# Side-chain requirements of a minibinder against eIF4E type 3

This site on eukaryotic translation initiation factor 4E type 3, from Neoptera, mixes exposed hydrophobic side chains with amides and charges. A binder must cover the oily surface without stranding the polar groups beside it. The structures, and all gains, losses and neutral effects described here, were computed rather than measured.

Target: MATLDCKTSDNSSSDFTKSQVFNINYTEISDENTENNIPLQSSWTFWLDKAVRGRTVDEYKENLKKVYTVDTIQNFWAVYNNIPKVCEIQNKYSYHLMRDERLPLWEETDNQKGGTWRFRCHKNDTETVWKEVVLGAIGEQFNKYIHKNDEICGVTVSVRDRDDLIQIWNVEADLANAATIIPAVVELLPKINFLGQFYKPHQLNYAYERH

Starting 73-residue, four-helix binder: MKTFKEKLKELQEAIAKYDPNSKDPKEKEKYGNLLYQILLLQQPSSKPENREEYYKKYPFLKKFREEVLEDYR

Each variant was made by mutating the running best, initially the starting binder.

## Helix packing and its polar margins

Variant 1 changed Ile38 to Val and Tyr54 to His. The isoleucine had touched target Ile38 and Ile73, the tyrosine target Ala78 and Asn82. It ranked worse. His54 hydrogen-bonded to target Asn82, but the shorter valine reached only target Ile73, suggesting a cost in packing.

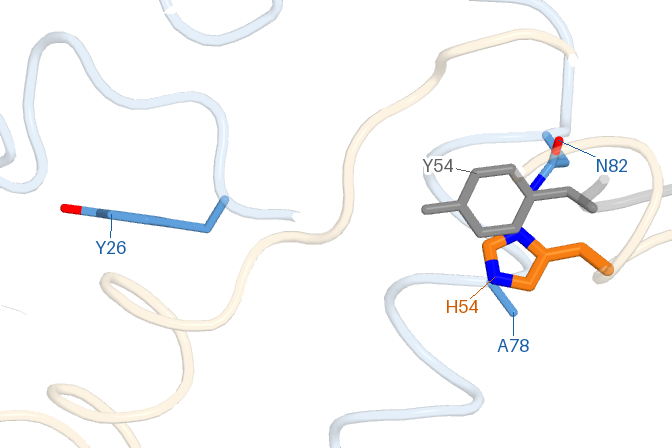
Tyr54 to His near target Ala78 and Asn82, with the old side chain gray, the new orange and target residues blue. Only one of the repeated predictions is pictured each time, with dashes for its possible hydrogen bonds; some don't hold up in repeat predictions, and the text doesn't count them.

Variant 2 combined Pro20 to Ala, Tyr31 to Phe, Ser45 to Ala and Phe64 to Met. Tyr31 had bonded to the target Pro39 backbone, while Phe64 lay among target Leu48, Val67, Ile83, Pro84 and Tyr95. The predicted effect was negative. The binder shifted, Phe31 lacked the bonding hydroxyl, and Met64 retained only target Val67 and Ile83; either loss may have mattered.

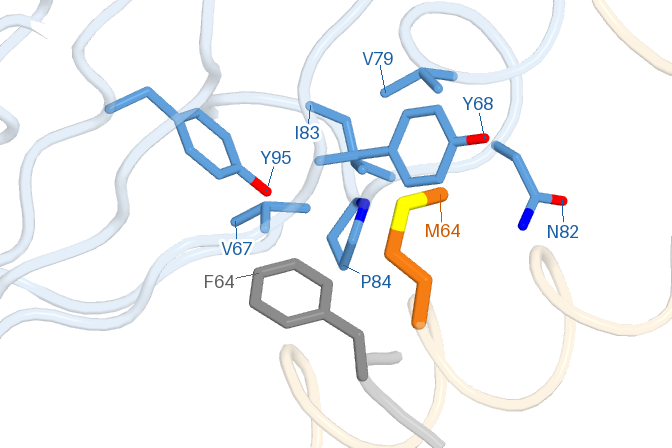
Phe64 to Met among target Val67, Ile83, Pro84 and Tyr95.

Variant 3 carried Lys28 to Arg, Gln42 to Arg, Glu53 to Ala and Tyr54 to Gln. Lys28 had bonded through its backbone to target Gln41, and Gln42 had rested against target Ile73. The ranking was essentially unchanged. Arg28 preserved the bond, Arg42 made little contact and Gln54 kept target Asn82, implying some tolerance at these positions.

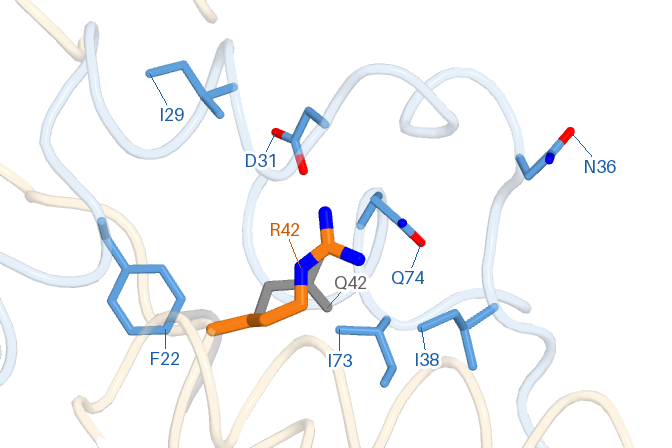
Gln42 to Arg near target Ile38, Ile73 and Gln74.

## Helices 2 and 4

Variant 4 introduced Leu8 to Met, Gly32 to Asn, Leu35 to Asp and Val68 to Trp. Leu35 had covered target Leu40 and Ile73, and Val68 target Pro84. The modelled interface deteriorated. In a shifted pose, Trp68 gained contacts including target Ile89 and Tyr93, but Asp35 only grazed the surface. A carboxylate probably suited that hydrophobic patch poorly.

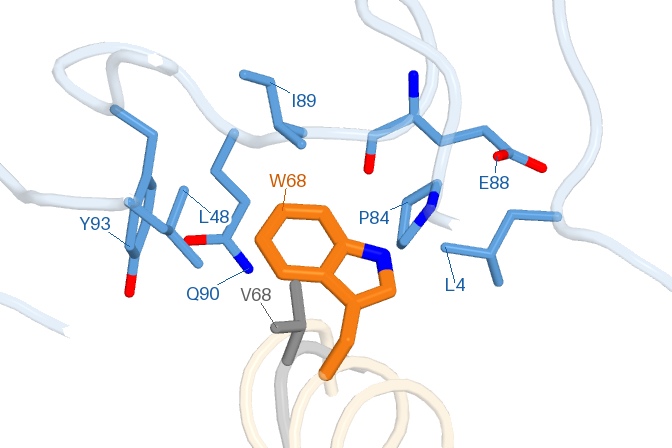
Val68 to Trp beside target Leu48, Pro84, Ile89 and Tyr93.

In variant 5, Ile15 to Tyr, Leu35 to Thr and Tyr36 to Arg accompanied Phe64 to Met. Ile15 had contacted target Ile38, and Tyr36 target Leu135 and Gln141. It ranked far worse. The binder moved, and Arg36 formed a salt bridge with target Glu132, but all four positions lost hydrophobic partners, which likely outweighed the polar gains.

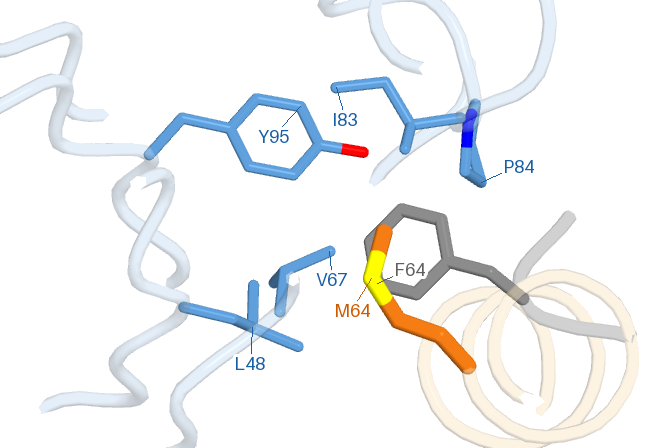
Phe64 to Met with target Leu48, Val67, Ile83 and Tyr95.

Variant 6 changed Asn33 to Thr, Leu35 to Asn, Leu40 to Gln and Lys57 to Arg. Asn33 had bonded to target Gln141, whereas binder Leu40 and Lys57 made only marginal contact. The predicted effect was neutral. Gln40 bonded to target Glu132. Unlike aspartate or threonine, Asn35 stayed against target Leu40 and Ile73 and bonded to the target Pro39 backbone, perhaps explaining its tolerance.

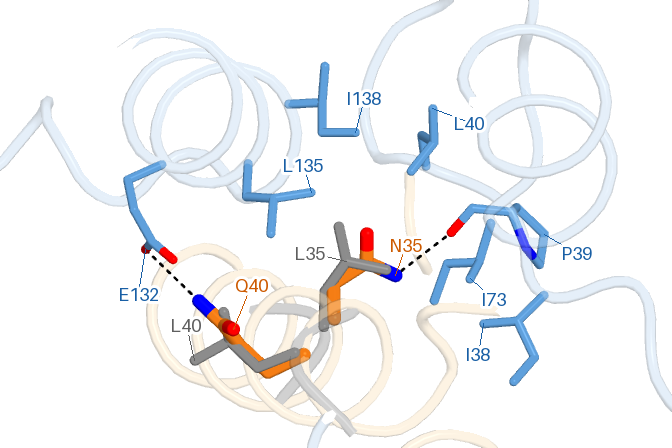
Leu35 to Asn and Leu40 to Gln near target Pro39, Ile73 and Glu132.

Variant 7 comprised Tyr31 to Ala, Arg51 to Lys, Phe60 to Ile and Asp71 to Asn. Tyr31 had engaged target Pro39 and Gln41, and Phe60 target Val67 and Tyr68. The design ranked worse. With the binder displaced, Ala31 scarcely reached the target and Ile60 kept only target Tyr68, consistent with a penalty for removing the rings.

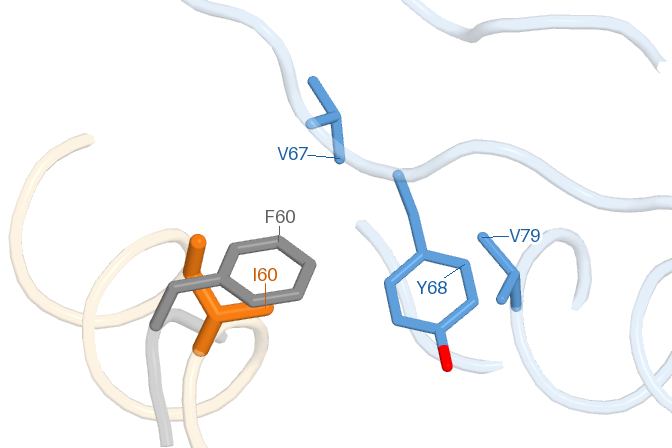
Phe60 to Ile beside target Val67, Tyr68 and Val79.

Variant 8 joined Gly32 to Gln, Ser46 to Gln, Leu69 to Arg and Asp71 to Met in one design. The Gly32 backbone had bonded to target Gln141, Leu69 had touched target Pro84, and Asp71 had no stable partner. It ranked about level. The pose changed and Arg69 disengaged, but Gln32 bonded to target Gln41 and Met71 reached target Leu48, Lys65 and Tyr93, possibly compensating.

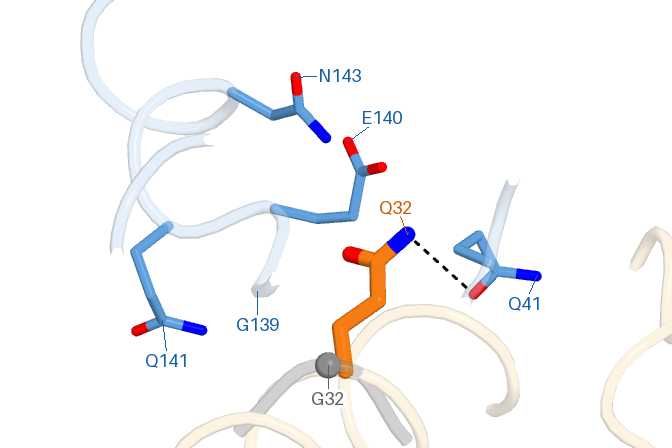
Gly32 to Gln near target Gln41, Glu140 and Gln141.

## Around the target's Trp77 helix

Variant 9 carried Phe4 to Gln, Tyr31 to Asn, Ser46 to Leu and Tyr58 to Val. Ser46 had met target Asn81, while loop residue Tyr58 spanned target Tyr68, Asn75 and Ala78. The modelled interface deteriorated. Gln4 bonded to target Gln20 in an altered pose, but Asn31 lost the bond to target Pro39 and Val58 reached only target Tyr68. Both tyrosine replacements were plausibly too short.

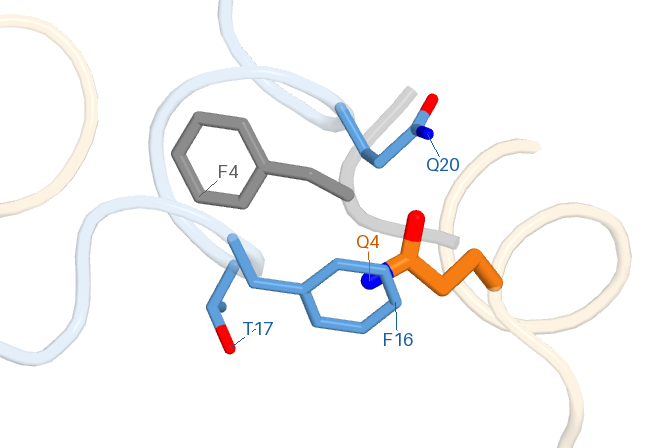
Phe4 to Gln near target Phe16, Thr17 and Gln20, with the old binder superimposed on the new pose.

Variant 10 changed Gln43 to Glu and Glu66 to Lys. Gln43 had lain against target Trp77 and hydrogen-bonded to target Lys131; Glu66 had no lasting contact. The predicted effect was positive, and both mutations entered the running best. Glu43 formed a salt bridge with target Lys131 and touched target Phe22 and Trp77, although binder Arg65 lost its bridge to target Glu88. Charge pairing was a plausible cause, but Lys66, still unengaged, was not tested separately.

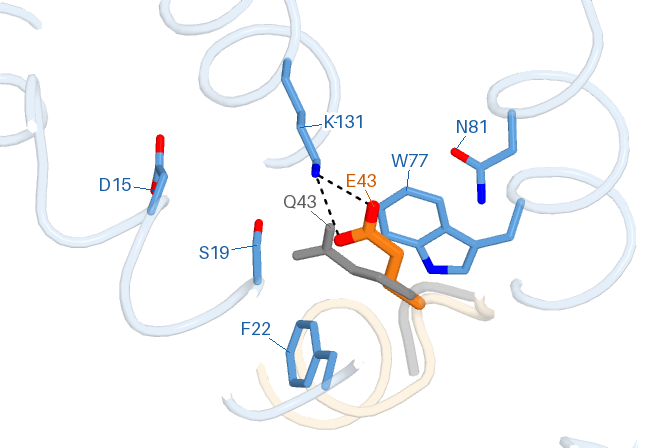
Gln43 to Glu with target Phe22, Trp77 and Lys131.

Variant 11 introduced Tyr58 to Lys and Arg65 to Tyr. Tyr58 had covered the patch around target Tyr68, and Arg65 had bonded to the target Asn82 backbone. It ranked worse than the new running best. The binder shifted, Lys58 found no stable partner and Tyr65 kept only target Pro84, so both packing and hydrogen bonding apparently suffered.

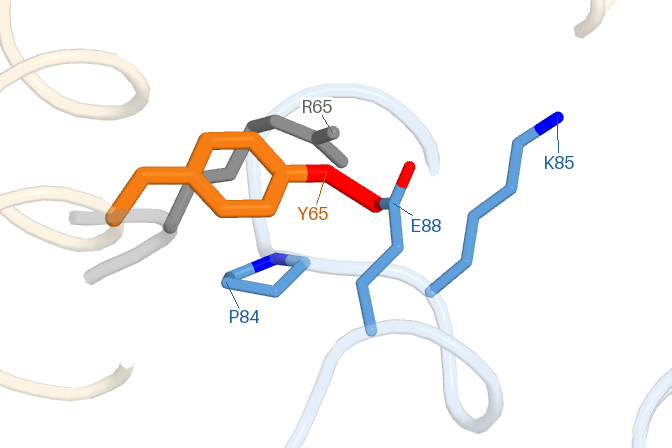
Arg65 to Tyr near target Pro84 and Glu88, with the old binder superimposed on the new pose.

Variant 12 combined Phe4 to Tyr with Tyr58 to Lys, replacing rings that had touched target Val21 and Tyr68, respectively. The predicted effect was negative. Tyr4 met target Ile29, while Lys58 merely brushed target Tyr68. Flexible, charged lysine seemed a poor substitute for the ring at position 58, though it was never tested alone.

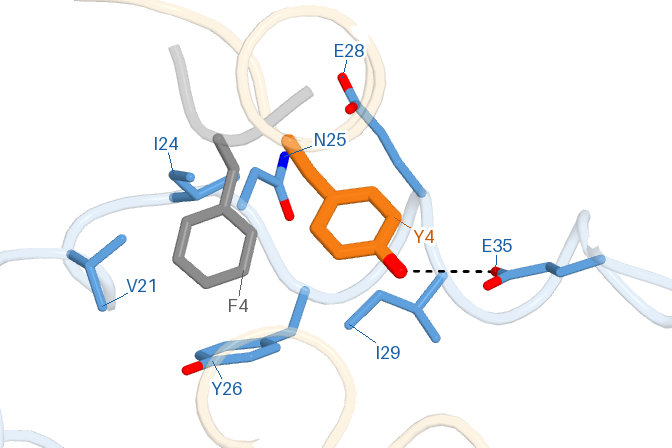
Phe4 to Tyr near target Val21, Tyr26 and Ile29.

Variant 13 comprised Gln12 to Arg, Leu39 to Glu, Asn50 to Ser and Arg51 to Ala. Leu39 had nestled among target Ile73, Phe76, Trp77, Leu135 and Ile138, and Arg51 had bonded to target Asn82. The modelled interface deteriorated sharply. The pose shifted and the Arg51 bond vanished. Glu39 bonded to the target Gly139 backbone, probably too little to repay burying a charge in a hydrophobic pocket.

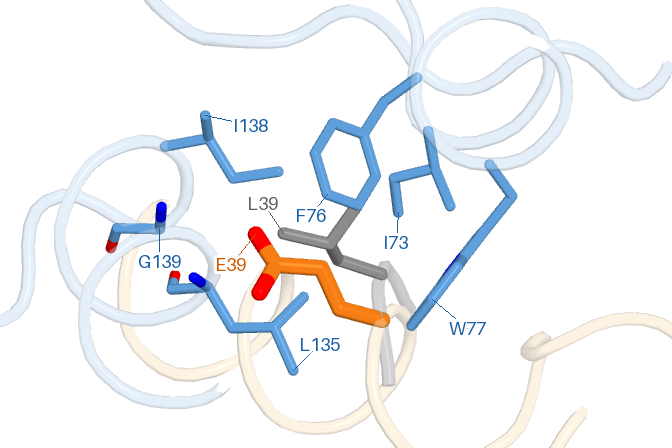
Leu39 to Glu among target Ile73, Phe76, Trp77 and Leu135.

Variant 14 changed Tyr31 to Trp, Leu35 to Ala, Gln42 to Leu and Tyr54 to Phe. Tyr31 and Gln42 had hydrogen-bonded to target Pro39 and Gln74, respectively. It ranked worse. Leu42 contacted target Ile73 in a changed pose, but both bonds disappeared and Ala35 and Phe54 made little contact, suggesting cumulative losses.

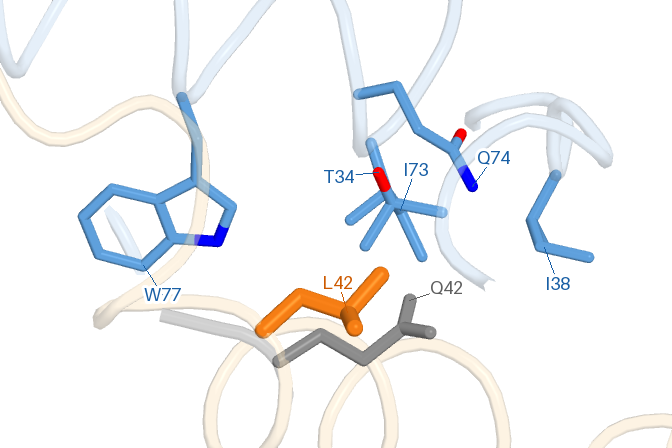
Gln42 to Leu beside target Ile73, Gln74 and Trp77.

## The target's N-terminal segment

Variant 15 carried Phe4 to Tyr, Pro48 to Leu, Tyr54 to Thr and Tyr55 to Phe. Phe4 had touched target Val21, and Tyr54 target Ala78 and Asn82; the others lacked stable partners. The modelled interface improved, and all four mutations were kept. Tyr4 lay against target Tyr26 and Ile29, and binder Leu48 also met that isoleucine. Binder Lys2 and Tyr4 formed backbone-to-backbone bonds with target Asn25, and binder Lys5 paired with target Glu32. This added surface likely offset weaker contact at Thr54, although no single mutation could be credited.

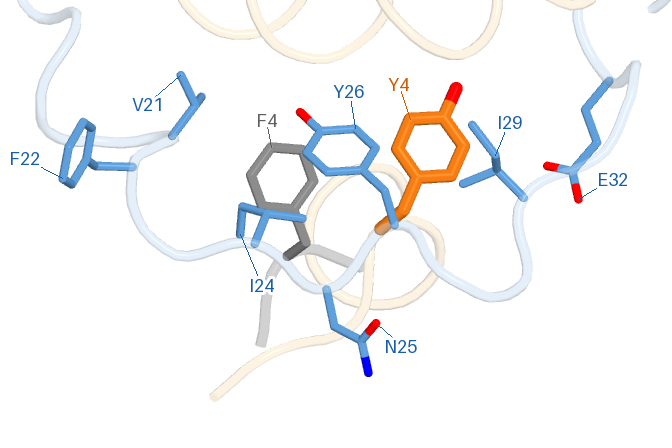
Phe4 to Tyr alongside target Asn25, Tyr26 and Ile29.

Variant 16 introduced Lys5 to Glu, Gly32 to Asn, Leu40 to Ile and Gln42 to Leu. Lys5 had paired with target Glu32, binder Leu40 had touched target Lys18 and Val21, and Gln42 had bonded to target Gln74. The predicted effect was negative. The binder moved, losing those contacts and the bonds to target Asn25, while Leu42 met target Ile73. Charge reversal at position 5 may have helped release the segment.

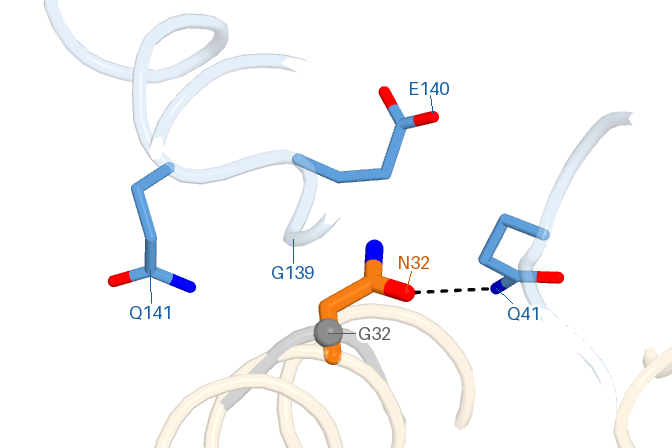
Gly32 to Asn near target Gln41, Glu140 and Gln141.

## The whole interface

Variant 15 was the overall best and ranked far better than the start, with a confidently predicted interface. It carried Phe4 to Tyr, Gln43 to Glu, Pro48 to Leu, Tyr54 to Thr, Tyr55 to Phe and Glu66 to Lys.

Final binder: MKTYKEKLKELQEAIAKYDPNSKDPKEKEKYGNLLYQILLLQEPSSKLENREETFKKYPFLKKFRKEVLEDYR

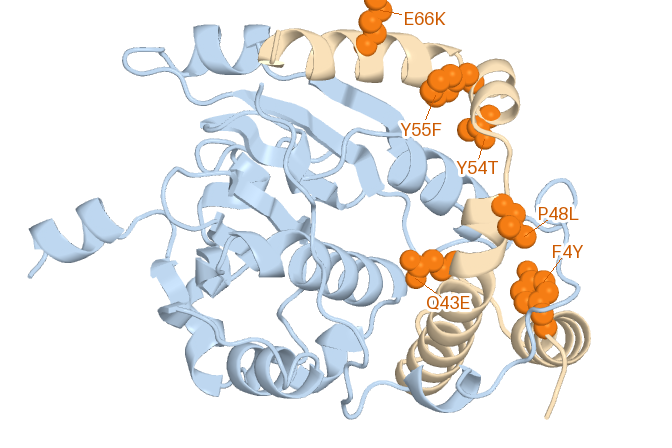
The final complex, with the target pale blue, the binder pale orange and mutated side chains as orange spheres.

Although mutations were always tested in groups, the predictions favored a binder with leucine at 39, a residue at 35 that covered target Leu40 and Ile73, and aromatic rings at 36, 58, 60 and 64. Around these, they favored a hydrogen-bonding tyrosine at 31, an acid at 43 facing target Lys131, and binder Tyr4, Lys5 and Leu48 along the target's N-terminal loop. They disfavored designs with acids at 35 or 39, lysine or valine at 58, methionine at 64 or leucine at 42.